Side-chain replacements in a minibinder against a Fur family regulator

The target is a Fur family transcriptional regulator from Actinomycetes.

Target sequence: MTRQRLAVLDAAHEHPHADADRIFDAVGAVVPGIGRHTVYDILHALSAHGLLRRIQPAGFHARYEVRVGDSHHHLVCRSCAVISDVDHTIGDSRCLSPVDDAGFDVDEADVVFWGLCRDCSTDDPRQQP

Starting binder sequence: SRTRFIIRVVERFLRRKRAIYERKKKRVGGAAARELRRRYLETFSFNMDILTELRRQARAEAQ

Predicted starting complex, target first:
């Protein structure tokens, strides 16, 4: 099981923001004959135990990435659900904390910026003369 | 390298989870403390299996 878990973790690292089917295809190239349910179970376990982040835009399949730090920011296209990483260089966003934590022991912050990607913005009728 | 990068990711995560666990365990007792410990040990065991194999791979790459 650990060897298969590493293959899934490696695939998620090589294909950031991939959905489960994309990861299954990549893992199958390295571990021939691996079952689809096995890959999905491993994605669930890696997410539940904190090595992957699971991001699910409304109406789209869940996406996975290796958890690099305490906080991570994403740009998500409302139209096609493409996900891009945000460079958080303006401040140390890993220290982002709510002003009122409501008694929570806060251990991470994820910020999602919603909009239209370049391709979907190009299709916006308001940008035509 | 990719193996060494992922090792650092897992090590950082484990350090953070341990720090959270040590802080929380001071605030609970009885059944809540036993459940907190059980969940922490499950996550620790899962990630230590992965880390052990990653370290084995890193040693093999260095030879």
């Amino acid at each position: 099981m650990t060897r298969q878990r590493l293959a899934v973790l490696d695939a998620a690292h090589e294909h950031p923001h991939a959905d489960a089917d994309r990861i299954f295809d990549a893992v199958g190239a390295v571990v021939p004959g691996i079952g689809r349910h096995t890959v999905y179970d491993i994605l669930h376990a890696l997410s539940a135990h904190g090595l992957l982040r699971r991001i699910q835009p409304a109406g789209f399949h869940a996406r996975y990435e290796v958890r690099v730090g305490d906080s991570h920011h994403h740009l998500v296209c409302r139209s096609c659900a493409v996900i891009s990483d945000v460079d958080h260089t303006i401040g140390d966003s890993r220290c982002l904390s709510p002003v009122d934590d409501a008694g929570f022991d806060v251990d991470e912050a994820d910020v999602v910026f919603w909009g239209l990607c370049r391709d979907c913005s190009t299709d916006d009728p308001r940008q035509q003369p | 390298s990719r193996t060494r990068f992922i090792i650092r990711v897992v090590e950082r995560f484990l350090r953070r989870k341990r720090a959270i666990y040590e802080r929380k365990k001071k605030r609970v007792g009885g059944a809540a403390a036993r459940e907190l410990r059980r969940r922490y040990l499950e996550t620790f065991s899962f990630n230590m299996d992965i880390l052990t194999e990653l370290r084995r791979q890193a040693r093999a790459e260095a030879q």

All structures and binding outcomes here are computed predictions, and none has been measured.

The first variant puts arginine in place of the binder's Lys24, a first-helix residue that rests against target Asp105. Predicted affinity is higher, so this becomes the template, the design that further replacements are made on and compared with. Arg24 forms salt bridges with target Asp105 and Asp107 and a hydrogen bond to the Asp105 backbone. Its broad, charged tip probably spans this acidic loop better than lysine's single amine.

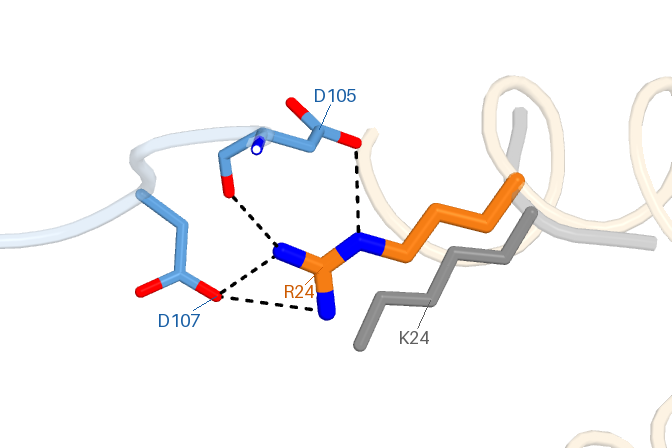
Arginine in place of Lys24, with the old side chain gray, the new one orange, and target Asp105 and Asp107 blue. These views use one predicted model apiece and draw its polar contacts as dashes; the text follows the consensus of the predictions, so the two can differ.

Nearby, glutamate goes in place of Ile20, which lies against target Asp107, and leucine in place of Arg23, which pairs with target Asp105. The variant is predicted to bind worse and is dropped. Glu20 brings a negative charge close to Asp107, while Leu23 cannot form a salt bridge. Either change could be costly beside an acidic loop.

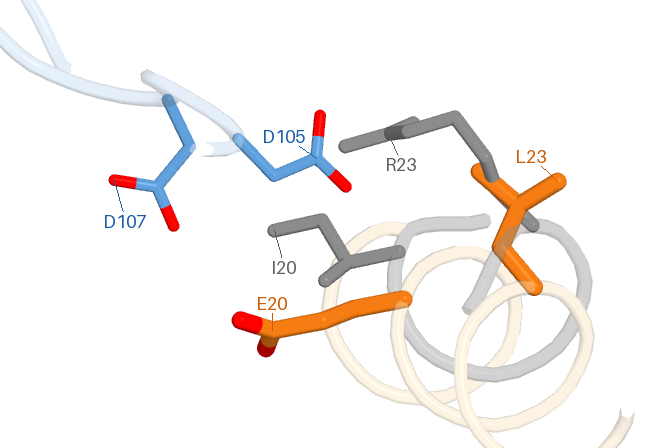
Glutamate in place of Ile20 and leucine in place of Arg23, with target Asp105 and Asp107.

On the second helix, glutamine in place of Phe46 removes a ring nestled among target Arg5, Ala45, Leu46 and His49. Predicted affinity is far lower, and phenylalanine stays. The complex cannot be modelled reliably, so glutamine's contacts are unknown, but a polar amide is probably a poor substitute for a large hydrophobic anchor.

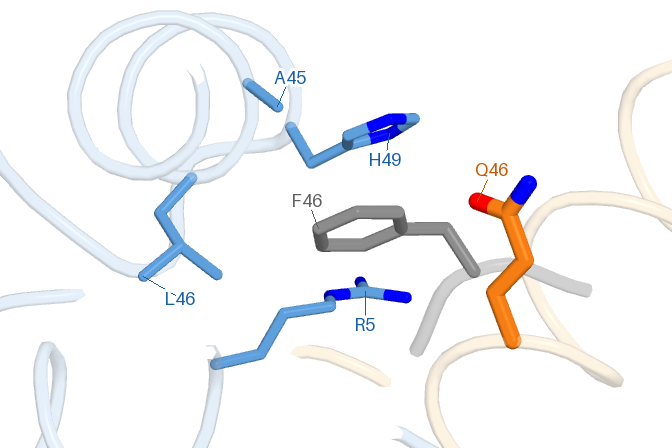
Glutamine in place of Phe46, with target Arg5, Ala45, Leu46 and His49.

Next comes methionine in place of Asn47, which hydrogen-bonds to the backbone of target His49 and touches target Leu51. Predicted affinity is about the same, so the template stands. Methionine lies against both residues, perhaps making up in packing for the lost hydrogen bond.

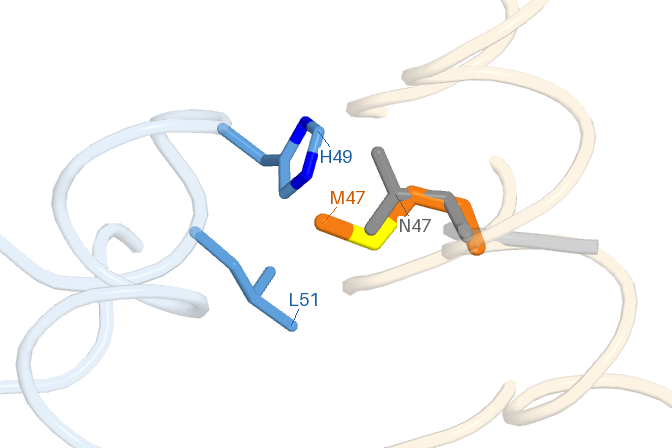
Methionine in place of Asn47, with target His49 and Leu51.

Back on the first helix, leucine in place of Ile6 reshapes a side chain that contacts target Leu9. This replacement is predicted to stabilize the complex and joins the template. The leucine reaches target His13. Since the two side chains are equal in size, the benefit likely comes from shape: leucine branches farther from the backbone and also suits helices well.

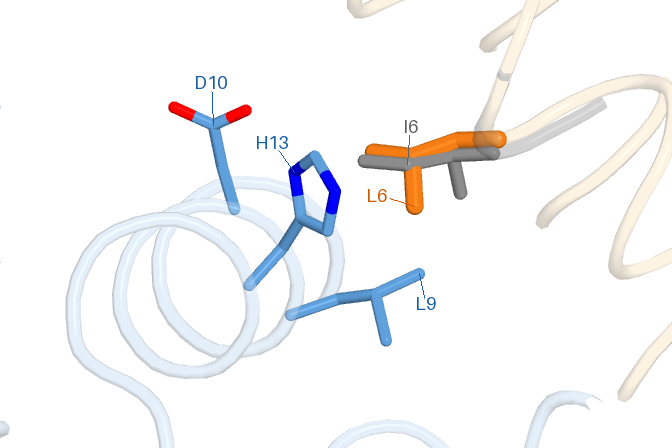
Leucine in place of Ile6, with target Leu9, Asp10 and His13.

Another variant has alanine in place of Phe13, on the first helix, and valine in place of Gln57, on the second. The ring covers target His49, Gly50 and Leu51, whereas the glutamine only grazes target Leu6. The result is expected to be a stronger binder, and both replacements are kept. Neither new residue makes much contact, but binder Val9, Arg23 and Thr43 gain packing against target Val66, Asp105 and His49, respectively, while binder Ile50 leaves target Leu51. Removing the ring may let the helices settle differently, though neither replacement can be credited alone.

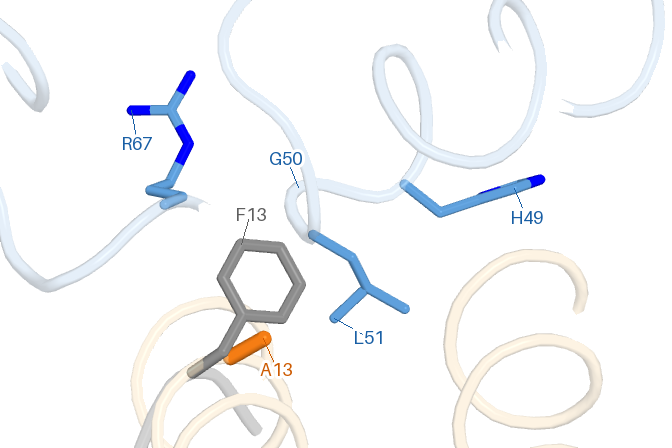
Alanine in place of Phe13, with target His49, Gly50, Leu51 and Arg67.

Methionine in place of the new Val57 lengthens a side chain that just brushes target Leu6. The predicted effect is neutral, and valine remains. Methionine's contact is equally faint, suggesting that this position lies at the rim of the interface.

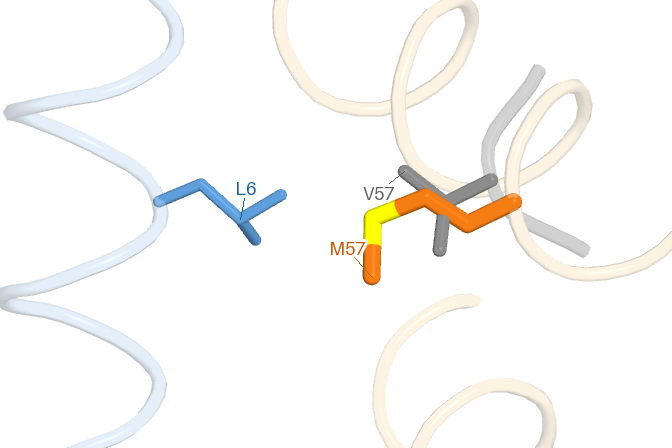
Methionine in place of Val57, with target Leu6.

Asparagine in place of Thr43 changes a second-helix residue that both leans on and hydrogen-bonds to target His49. Predicted binding hardly shifts, so threonine is retained. Asparagine bonds to both the side chain and backbone of His49 but gives up the packing, apparently an even trade.

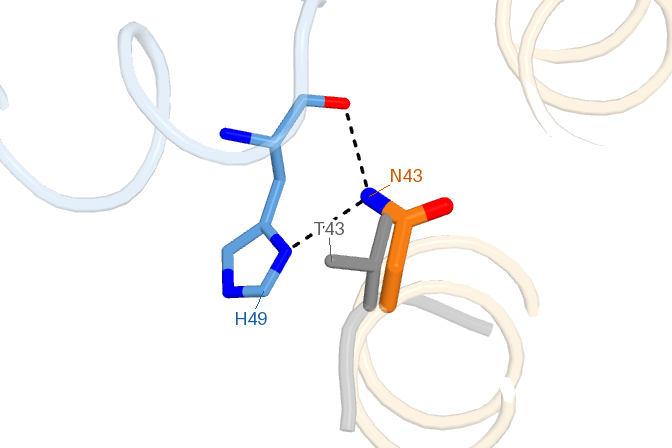
Asparagine in place of Thr43, with target His49.

The binder's Leu6 now sits against target Leu9, Asp10 and His13. With phenylalanine in place of this leucine, predicted affinity is essentially unchanged, and the template holds. The ring meets the same three residues, so its extra bulk seems to be tolerated without adding much.

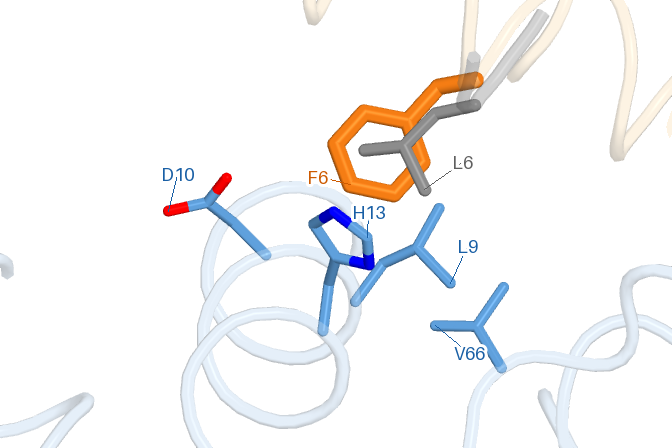
Phenylalanine in place of binder Leu6, with target Leu9, Asp10, His13 and Val66.

Glycine in place of Phe5 is then combined with glutamate in place of Asn47. The first-helix ring contacts target His13 and Val68, and the asparagine engages the target's His49 backbone and Leu51. The pair is predicted to destabilize the complex and is discarded. Gly5 makes no lasting contact, Glu47 touches His49 and Leu51 without the hydrogen bond, and binder Arg16, Ile20 and Arg24 each lose a contact with the acidic loop. Losing the ring and loosening the helix with glycine are plausible causes, but the new charge may also contribute.

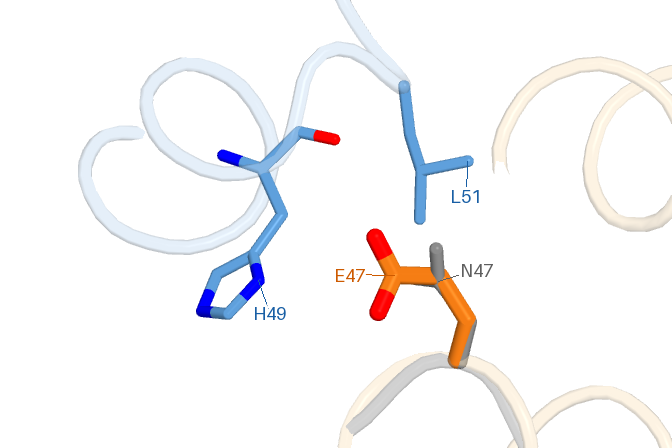
Glutamate in place of Asn47, with target His49 and Leu51.

Glutamine in place of Glu42 removes a charge from a second-helix position that only skims target His49. The variant is predicted to bind about as well and is not adopted. Glutamine stays just as peripheral, which may explain the result, although binder Arg16 gains a salt bridge with target Asp107.

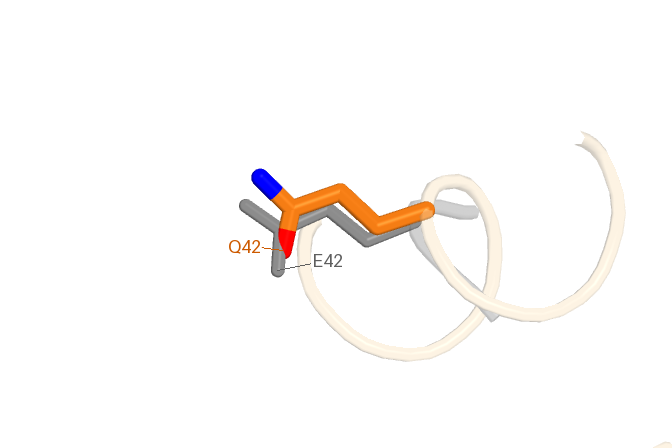
Glutamine in place of Glu42, with no target residue near enough to show.

Farther along that helix, phenylalanine in place of Leu54 enlarges a side chain resting on target Leu6. Predicted affinity holds level, and leucine stays. The ring reaches target Leu9 as well, but the binder's own Leu6 loses that contact, so one may simply offset the other.

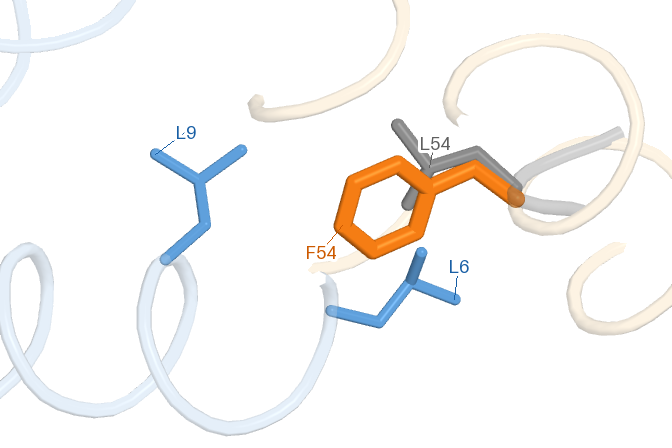
Phenylalanine in place of Leu54, with target Leu6 and Leu9.

Tryptophan in place of Leu54 sets a still larger ring at the contact with target Leu6. The predicted effect is again negligible, leaving the template as it is. Tryptophan touches target Leu6 and Asp10, so there appears to be room here but little reward for filling it.

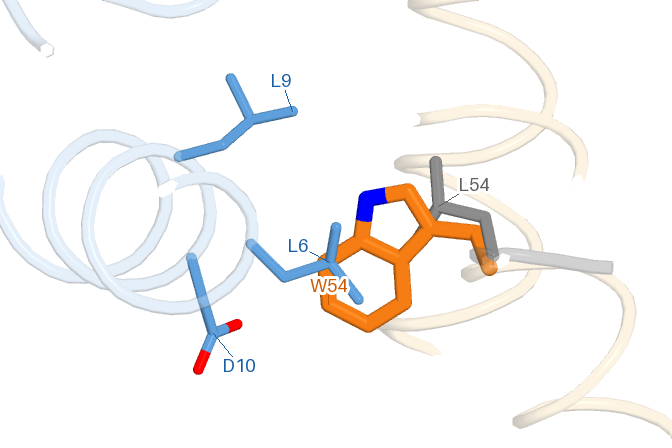
Tryptophan in place of Leu54, with target Leu6, Leu9 and Asp10.

On the first helix, histidine in place of Arg23 comes with leucine in place of Arg27. Arg23 forms a salt bridge with target Asp105, while Arg27 scarcely reaches target Gly103 and Asp105. This is expected to be a comparable binder, and both arginines remain. Leu27 makes little contact, but His23 hydrogen-bonds to Asp105, which may compensate for the salt bridge.

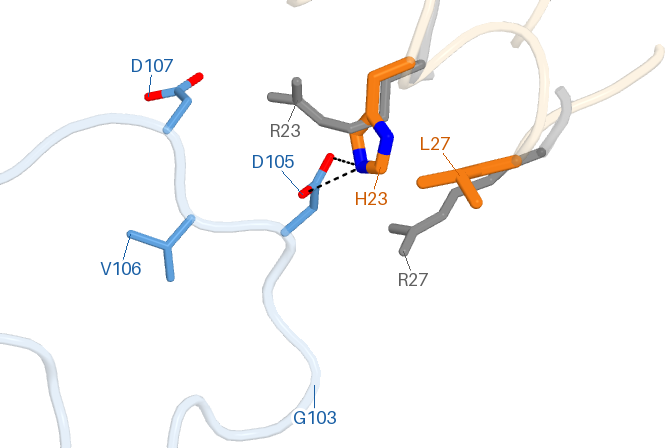
Histidine in place of Arg23 and leucine in place of Arg27, with target Gly103, Asp105, Val106 and Asp107.

Leucine in place of Asn47 revisits the residue bonded to the target's His49 backbone and touching its Leu51. Predicted affinity is similar, and asparagine is kept. Leucine preserves only the Leu51 contact. As with methionine, a hydrophobic side chain seems able to do without the hydrogen bond.

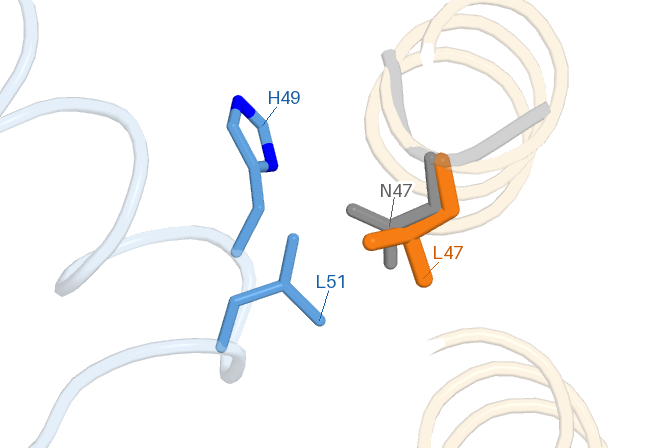
Leucine in place of Asn47, with target His49 and Leu51.

Alanine in place of Arg56 takes away a second-helix positive charge that sits close to target Arg3. Predicted binding is much the same, and the replacement is not carried forward. Alanine has no persistent target contact, and any repulsion it relieves is probably weak.

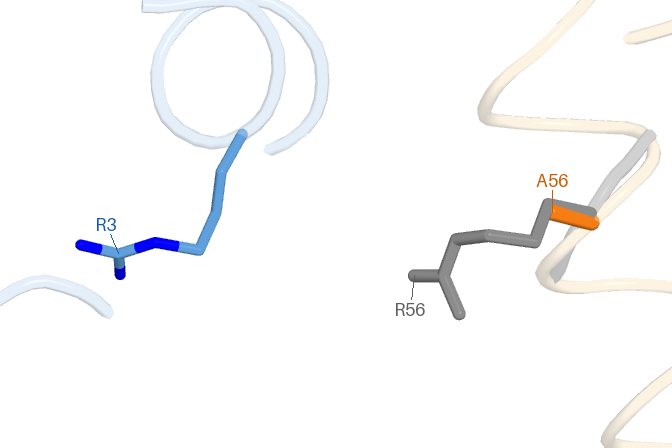
Alanine in place of Arg56, with target Arg3.

The best design overall carries Leu6, Ala13, Arg24 and Val57. Its interface is modelled with confidence, and it is predicted to bind far better than the start.

Final binder sequence: SRTRFLIRVVERALRRKRAIYERRKKRVGGAAARELRRRYLETFSFNMDILTELRRVARAEAQ

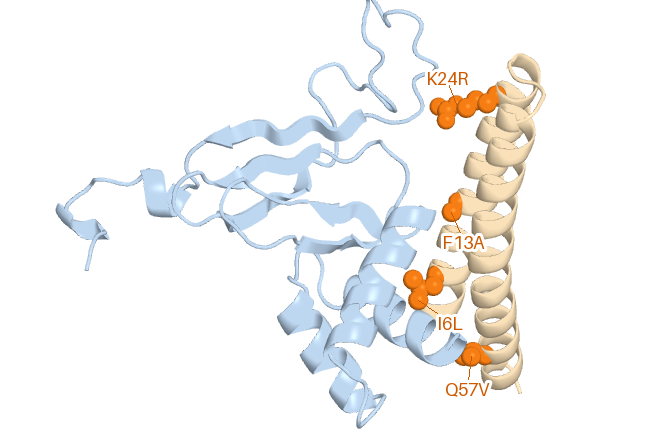
The final complex, with the target pale blue, the binder pale orange, and side chains that differ from the start as orange spheres.

The predictions favor a binder that meets this target's acidic patches with positive charge: Arg2 at target Asp10 and Glu14, Arg16 at target Asp70, and Arg23 and Arg24 at the target loop bearing Asp105 and Asp107. They also favor hydrophobic packing, most clearly from Phe46 beside target Leu46 and His49. Binder Phe5 and Leu6 cover target His13, Val9 and Val10 meet target Val66 and Leu51, and Ile20 rests on target Asp107. Polar Thr43 and Asn47 hydrogen-bond to target His49, though position 47 also accepts leucine or methionine. A small residue at 13 is favored, at least together with Val57.

The predictions argue most strongly against trading the ring at binder position 46 for a polar side chain such as glutamine. They also disfavor an acid at 20 combined with leucine at 23, and glycine at 5 combined with an acid at 47. Extra bulk at 6, 54 or 57 is tolerated but brings no predicted gain.